# Nanobody recognition of a DUF4385 domain-containing protein

The target was a DUF4385 domain-containing protein from leotiomyceta.

Target sequence: MPKKKQANSPESTGYTFNPSDFPTPALSDEALRMSYRIARGEQGVLTFEPYKSILLPHWRFKTVPIAENSSSILYEAFTHYVKAGDLVGADMARKFIQMGMTRAKRYANHKGGKKYDRSARELEKEGGKRVELPKSEEHAGREEKLRASEVFRELWRRCTGDERYVELKAEFVAEQKRWDGGSKD

Starting nanobody, numbered sequentially along the chain: EVQLVESGGGLVQPGGSLRLSCAASGFDFEDYYMSWVRQAPGKGLEWIGRIFLDGFADYNPSLKSLVTISRDNSKNTLYLQMNSLRAEDTATYYCARESEESFFSDRPSFYNMDYWGQGTTVTVSS

Modelled complex:
């Protein structure tokens, strides 16, 4: 096999966080800032520019070492955005951490990611109830995925409970309420 | 097994308030978005609102001023606070767990609600 093994890589611990890789355009662009919705799902997060293009390259969860590196970089980005007062960047970084947590957990519990006996589309056509398939108990990578999920969860809890982030979020909600109501200036 | 059990329904006078609870078991409650849905007699399902993992909630605009959704992950419990109730708020109220497909969408869909409780009935009458 021509590819190098991962075990031959020196270390991912050599990454040095660089704030210039994480610009804060929402601070100076009110229309951009106010177009962000905290209640976005993953599709909304994965399409919200320019923050998606800034953060997505750092989001990985395939193995514990990869998850440790990814979650660390995203957490540093979160703290950078909080310090700068950029709620949009901070919330986006937190959501990438959340997605690492939830995606790794799904793959740990369900080999190949399949969780249900029927799709939502099938239920729409047929009616009735979707049934969750039994969790896979012994498949390759299950324990690794569980640990990867916990790596993200620990940092996600720190983000969600961060006092400055909570303050910024409240300020953003109030600002957006005024913006949506047309009582701006 | 996944179970959702609503409680707190009953008879209430117009203008009154009521808090509904939904006890969840059989799954990692903190990992799921949750929704409240209601069905008035002879009517279709009406989505009330949803709550995200961090406790932020999104509401049906027509009900936003009347309801507040909250969750207590330490008790595996979802709540619906309703105020200023009217006769048209008479309905069976359901809690529902949203599947992980909801993580991909900005909009709720009944087809992404994979487990439902049996419902609790609220009757608003003088």
């Amino acid at each position: 096999m021509p590819k190098k093994k991962q075990a031959n890589s020196p270390e991912s611990t050599g990454y040095t966080f660089n704030p210039s890789d994480f610009p804060t355009p929402a601070l100076s662009d009110e229309a951009l800032r106010m177009s962000y919705r905290i209640a976005r799902g993953e599709q909304g997060v994965l399409t919200f520019e320019p923050y998606k293009s800034i953060l997505l390259p750092h989001w990985r969860f395939k193995t514990v070492p990869i998850a440790e590196n990814s979650s660390s970089i995203l957490y540093e980005a979160f703290t950078h955005y909080v310090k700068a007062g950029d709620l949009v960047g901070a919330d986006m970084a937190r959501k990438f951490i959340q997605m690492g947590m939830t995606r790794a957990k799904r793959y740990a519990n369900h080999k190949g990611g399949k969780k249900y006996d029927r799709s939502a589309r099938e239920l729409e056509k047929e009616g009735g109830k979707r049934v969750e398939l039994p969790k896979s108990e012994e498949h390759a990578g299950r324990e690794e995925k569980l640990r990867a999920s916990e790596v993200f969860r620990e940092l996600w809890r720190r983000c969600t409970g961060d006092e400055r982030y909570v303050e910024l979020k409240a300020e953003f909600v109030a600002e957006q309420k005024r913006w949506d109501g047309g009582s701006k200036d | 097994e996944v179970q959702l059990v609503e409680s707190g329904g009953g008879l209430v006078q117009p203008g009154g308030s009521l808090r509904l609870s939904c006890a969840a078991s059989g799954f990692d409650f903190e990992d799921y978005y949750m929704s409240w849905v209601r069905q008035a007699p002879g009517k279709g399902l009406e989505w009330i609102g949803r709550i995200f993992l961090d406790g932020f909630a999104d509401y049906n605009p027509s009900l936003k001023s009347l309801v507040t959704i909250s969750r207590d992950n330490s008790k595996n419990t979802l709540y619906l606070q309703m105020n200023s109730l009217r006769a048209e708020d008479t309905a069976t109220y359901y809690c529902a767990r949203e599947s992980e497909e909801s993580f991909f969408s900005d909009r709720p869909s009944f087809y992404n609600m994979d487990y439902w409780g049996q419902g609790t009935t609220v009757t608003v009458s003088s």

All structures and binding effects described here were computed, and confirming them would take experiments.

## 1. D54→E

In CDR2 of the binder, D54 formed salt bridges with R94 and K169, both on target helices. Its substitution by glutamate was predicted to weaken binding, and the starting design remained the baseline. The variant could not be placed reliably on the target. Since the charge was conserved, the extra methylene group may have carried the carboxylate out of position.

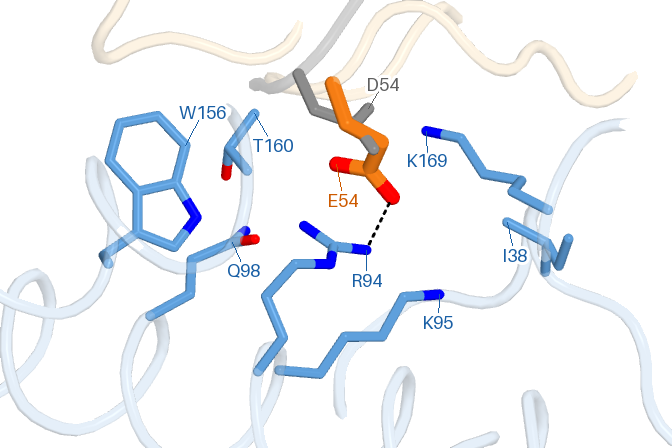
D54→E, with the old side chain in gray, the new one in orange, and target residues including R94, W156 and K169 in blue. Throughout, dashed lines are the polar contacts of just the one model drawn; the text follows the consensus of the predictions, so the two can differ.

## 2. S99→G

S99, a CDR3 residue resting against Y116 in a target loop, was changed to glycine. Predicted affinity decreased, so serine stayed. No dependable binding geometry emerged to explain this, although glycine removes the side chain and frees the backbone, which could make CDR3 more costly to order.

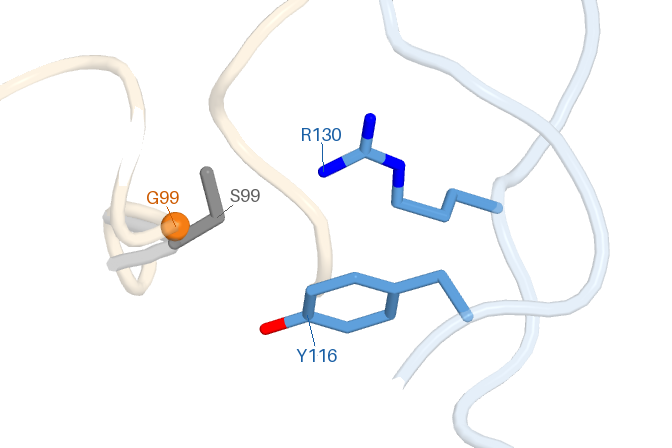
S99→G laid onto the earlier design's pose, beside target Y116 and R130.

## 3. F104→W and Y111→H

This variant carried two CDR3 substitutions. F104 lay against target E42 and R103 and shared a backbone hydrogen bond with Q43, while Y111 contacted target E124. Predicted binding was greatly improved, and the pair became part of the baseline.

W104 kept the backbone bond and packed against E42 and Q43, whereas H111 only grazed target L123 and R130. Elsewhere, binder Y32 lost its hydrogen bond to target K115, and binder D114 its packing on target Y116. The broader indole ring may have covered the target surface better, but this variant alone could not divide the credit.

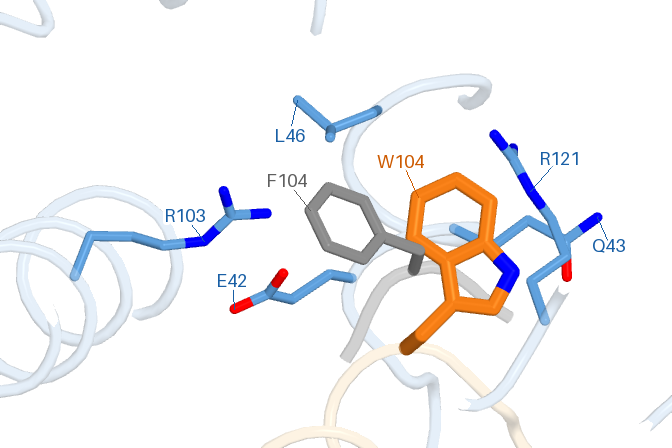
F104→W among target residues including E42, Q43, L46 and R103.

## 4. E101→I

Isoleucine replaced CDR3 residue E101, which in the baseline leaned on target Y116 and R130. The substitution was predicted to weaken binding and was dropped. I101 found no lasting contact, although binder E100 gained packing against target R106. A branched hydrocarbon was probably a poorer neighbour for the positively charged R130 than a flexible acid.

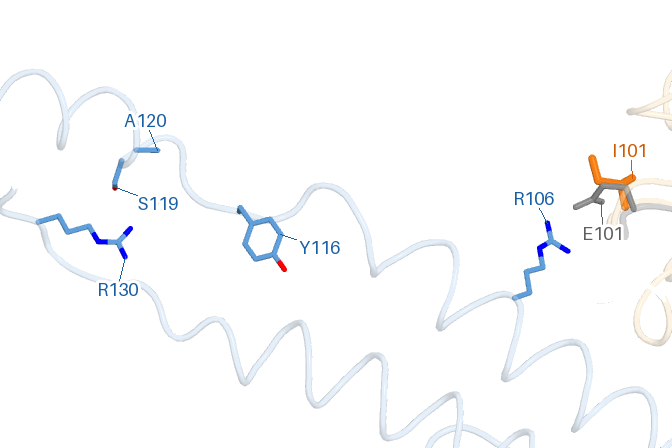
E101→I near target residues including R106, Y116 and R130.

## 5. S105→R

S105 in CDR3, which made only glancing contact with target G41, was changed to arginine. Predicted affinity increased, and R105 was carried forward. The arginine likewise did little more than brush G41, so its own contacts did not explain the gain. Binder E101 acquired a salt bridge with target R130, suggesting an indirect effect on the loop's conformation.

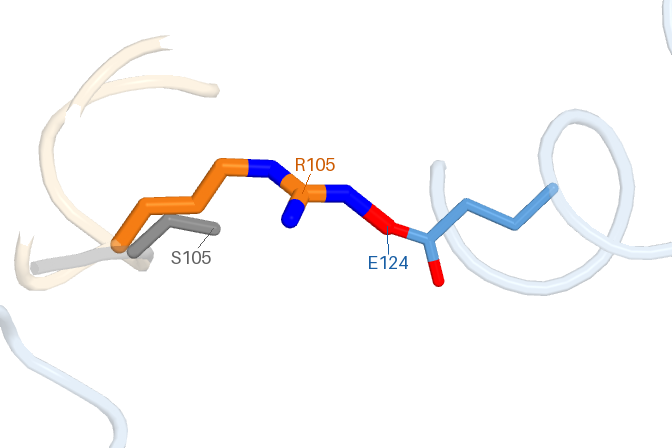
S105→R shown with target E124.

## 6. D54→G

In the current baseline, binder D54 packed against target W156 and T160 as well as pairing with R94 and K169. With glycine in its place, predicted binding was sharply reduced, and aspartate was retained. The complex had no reliable modelled arrangement. Removing the side chain presumably sacrificed charge pairing and close packing together.

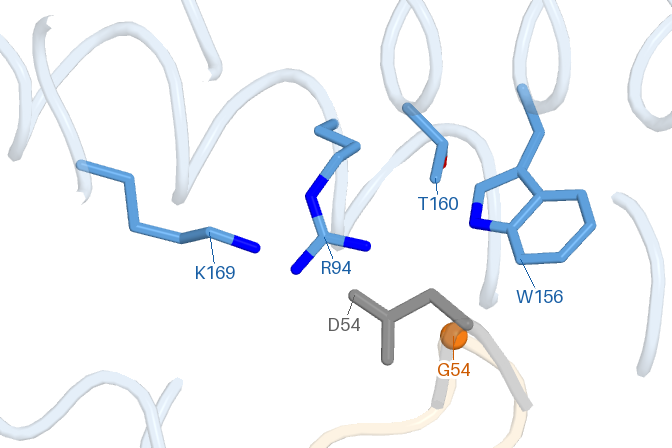
D54→G with target R94, W156, T160 and K169.

## 7. F52→Q

The ring of CDR2 residue F52 rested on A39 in a target loop. Exchanging it for glutamine was predicted to strengthen binding, and Q52 joined the baseline. The new side chain formed a hydrogen bond to the backbone of A39. Loops often leave peptide groups available for bonding, so an amide may have suited this spot better than a nonpolar ring.

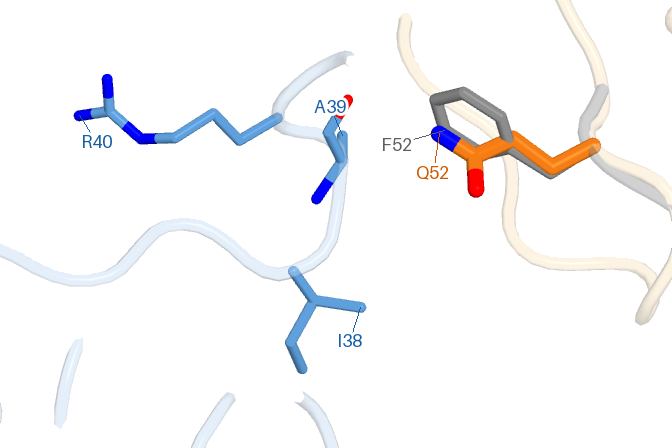
F52→Q beside target I38, A39 and R40.

## 8. D31→W

D31 in CDR1 packed against target K105 and formed salt bridges with K105 and R153, both in helices. When it was changed to tryptophan, predicted affinity decreased, and the baseline stood.

W31 lay against target T102 and K105 but could form no salt bridge. Binder D28 gained one with R153, while binder Y33 lost its hydrogen bond to target Q98 and binder D58 its contact with target A39. The new packing apparently did not repay the loss of an acid at this basic patch.

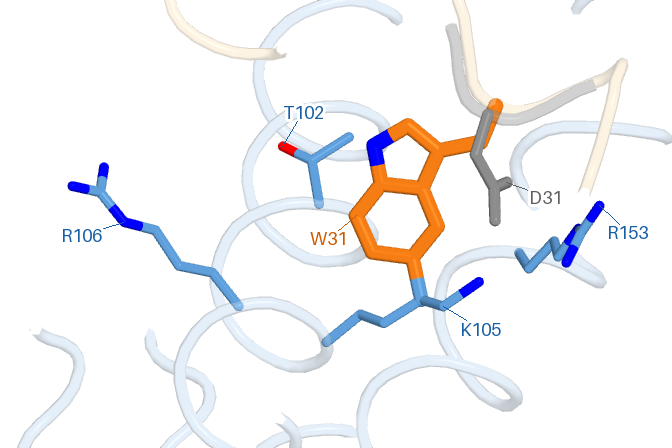
D31→W with target T102, K105, R106 and R153.

## 9. W104→G

Binder W104, now covering target E42, Q43 and L46 and bonded to the Q43 backbone, was replaced by glycine. Predicted affinity decreased steeply, and the substitution was discarded. G104 merely skimmed the target from G41 to G44, and the neighbouring binder residue F103 lost its packing on target E42 and T102. The indole therefore seemed both to supply contact surface and to steady this part of CDR3.

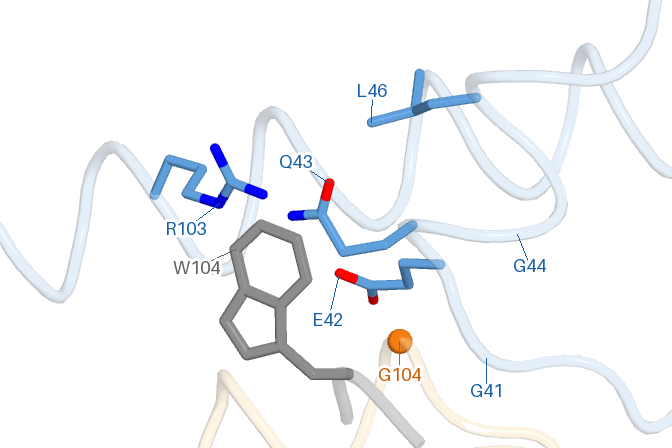
W104→G alongside target G41 to G44, L46 and R103.

## 10. D31→E

Binder D31, the partner of target K105 and R153, was lengthened to glutamate. This was predicted to weaken binding greatly, so D31 stayed.

E31 preserved the salt bridges and packed against target M101 and R153. Binder D54, however, lost contact with target W156, packed on R94 and came close to the like-charged D91, while binder D106 gained a salt bridge with target R40. Accommodating the longer acid may have displaced CDR2. Tryptophan, which gave up the charge pairing, had cost less, so keeping salt bridges was no guarantee of a good fit.

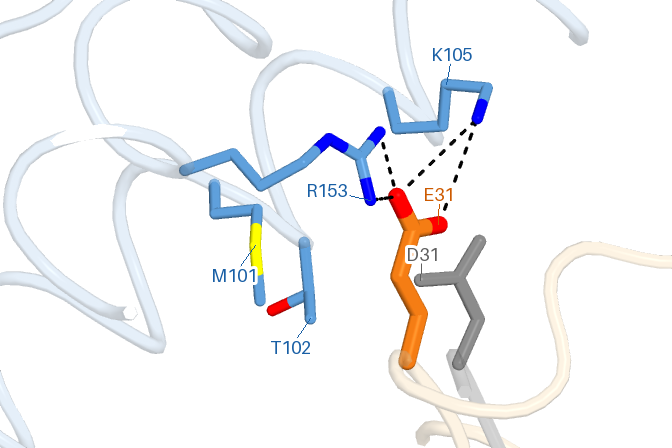
D31→E with target M101, T102, K105 and R153.

## 11. D31→E and D54→M

Here glutamate at binder position 31 was combined with methionine at 54. The original aspartates had paired with target K105 and R153, and with R94 and K169, respectively. Predicted binding was much reduced, and neither substitution was kept. No trustworthy placement of the binder was obtained. Methionine could not supply the lost charge, but D31→E had been very damaging alone, leaving the share due to M54 uncertain.

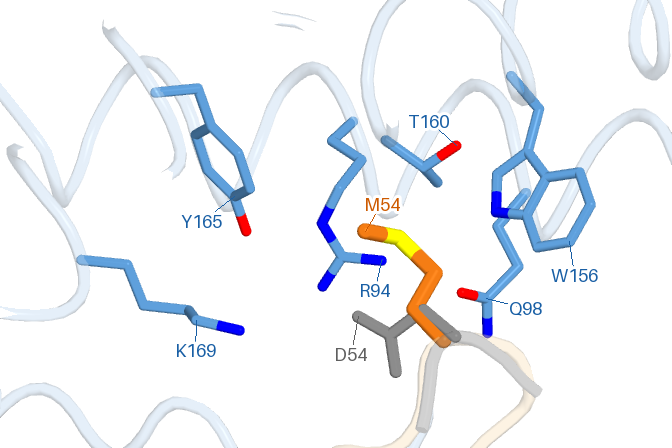
D54→M among target residues including R94, W156, T160 and K169.

## 12. Y33→S

Serine was substituted for Y33 in CDR1, which hydrogen-bonded to Q98 on a target helix. A large decrease in predicted affinity followed, and tyrosine was retained.

S33 made no consistent target contact, and binder W104 lost its backbone bond to target Q43. New links from binder R50 to the target A39 backbone and from binder D106 to target R40 did not compensate. Serine also has a hydroxyl, but it was probably too short to reach Q98.

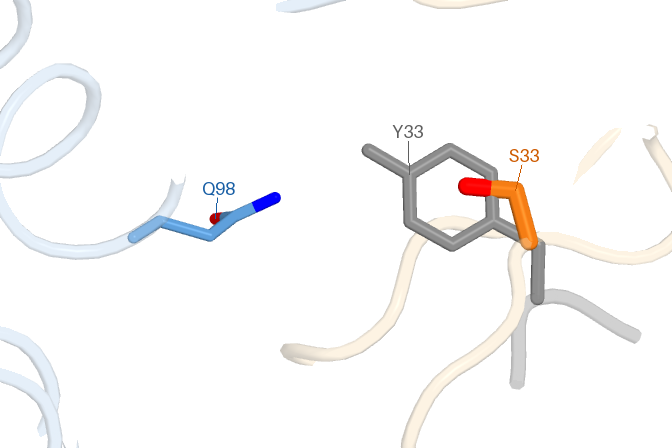
Y33→S shown with target Q98.

## 13. D106→P

D106 in CDR3 packed against target R40 and hydrogen-bonded to the backbone of G41. Proline at this position was predicted to weaken binding substantially and was not adopted.

P106 made only faint contact with target A39, R40, G41 and Q43. Binder Q52 gained a hydrogen bond to the target I38 backbone, but binder D54 and F103 lost their packing on target W156 and T102, respectively. Proline lacks a polar side chain and restricts the backbone, and either property could have unsettled the loop.

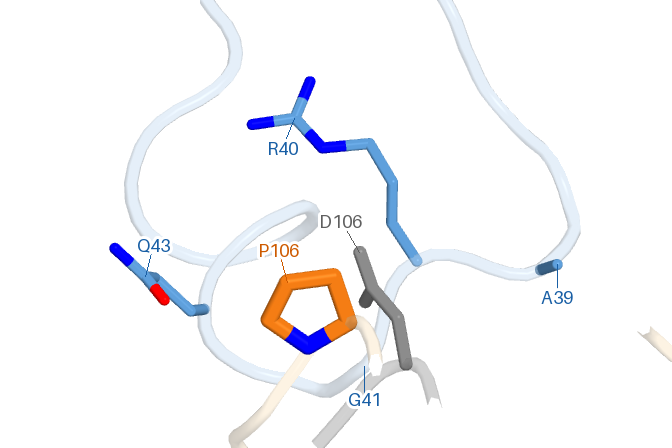
D106→P beside target A39, R40, G41 and Q43.

## 14. F103→M

CDR3 residue F103, which contacted target E42 and T102 and shared a backbone hydrogen bond with E42, was changed to methionine. Predicted binding was reduced, leaving the baseline as it was. M103 kept only the backbone bond, and the binder shifted on the target. A flexible chain apparently could not reproduce the packing of a flat, rigid ring.

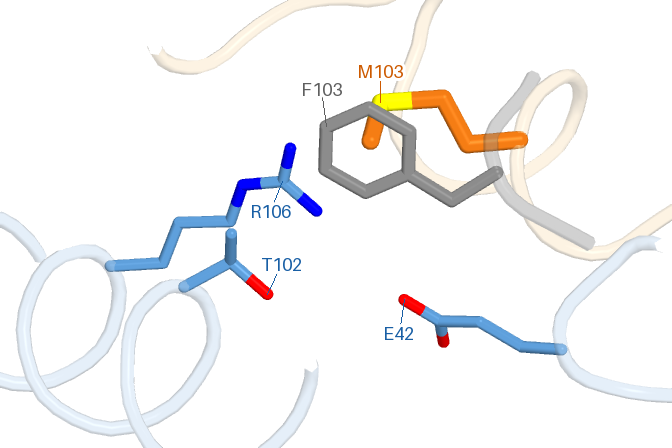
F103→M with target E42, T102 and R106.

## 15. S99→D

Binder S99, by now only lightly touching target Y116, was replaced by aspartate. Predicted binding was essentially unchanged, and serine remained in the baseline. D99 packed against target Y116 and R130 and formed a salt bridge with the latter. The cost of stripping water from the acid may have offset these contacts, particularly as R130 already had a partner in binder E101.

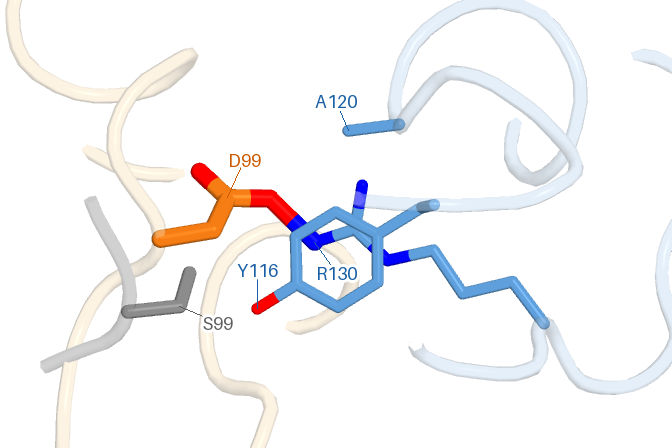
S99→D near target Y116, A120 and R130.

## 16. L53→I

L53 in CDR2 nestled against Q98 and W156 on the target's helices. With its isomer isoleucine, predicted affinity decreased sharply, and leucine was kept. I53 touched the same residues, and the only contact lost was between binder F103 and target T102. The contacts hardly explained so large an effect, though branching nearer the backbone may have disturbed a close fit.

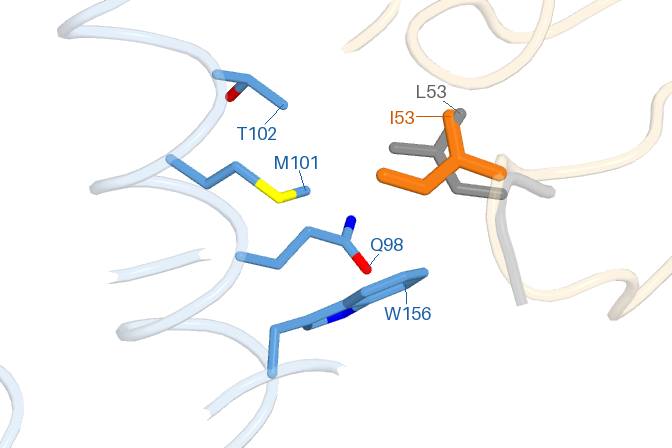
L53→I with target Q98, M101, T102 and W156.

## 17. W104→F

Binder W104, packed against target E42, Q43 and L46, was returned to phenylalanine with H111 left in place. The reversal was predicted to weaken binding, so tryptophan stayed. F104 held the backbone bond to Q43 and the packing on E42 and Q43, but did not reach L46. The order of tryptophan, then phenylalanine, then glycine suggested that ring area mattered, and that W104 contributed to the gain in variant 3.

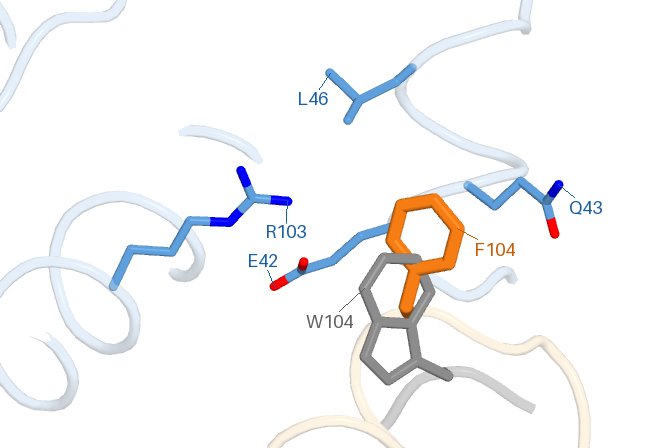
W104→F with target E42, Q43, L46 and R103.

## The resulting design and what the target favors

The best design carried F52→Q, F104→W, S105→R and Y111→H. Its predicted binding was greatly improved over the start, and its interface was modelled with confidence.

Final sequence: EVQLVESGGGLVQPGGSLRLSCAASGFDFEDYYMSWVRQAPGKGLEWIGRIQLDGFADYNPSLKSLVTISRDNSKNTLYLQMNSLRAEDTATYYCARESEESFWRDRPSFHNMDYWGQGTTVTVSS

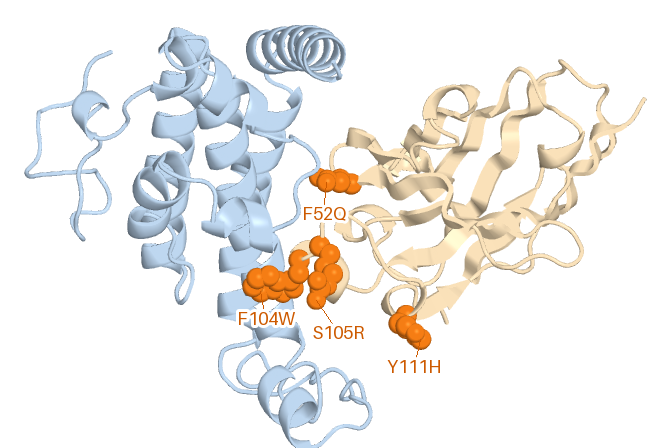
The whole final complex, with the target in pale blue, the binder in pale orange and the side chains that differ from the start as orange spheres.

Against the target's basic helices, the predictions favor short acids: binder D31 for target K105 and R153, and binder D54 for target R94 and K169. Binder D28 and E30 added salt bridges but were not varied. Nearby, the preferred binder residues are tyrosine at 33, reaching target Q98, and leucine at 53, fitting against Q98 and W156.

Along the target stretch from I38 to L46, the predictions favor hydrogen bonds to the backbone from binder Q52 and D106, together with aromatic packing from F103 and W104. They also favor glutamate at binder position 101, near target R130, and arginine at 105, whose benefit seemed indirect. The contribution of H111 was never isolated.

The predictions argue against glycine at binder positions 54, 99 and 104, proline at 106, smaller or nonaromatic side chains at 33, 103 and 104, and hydrophobic replacements for the acids at 31 and 101. Even the conservative D31→E, D54→E and L53→I reduced predicted binding, so this target appears to select for side-chain length and shape as well as charge.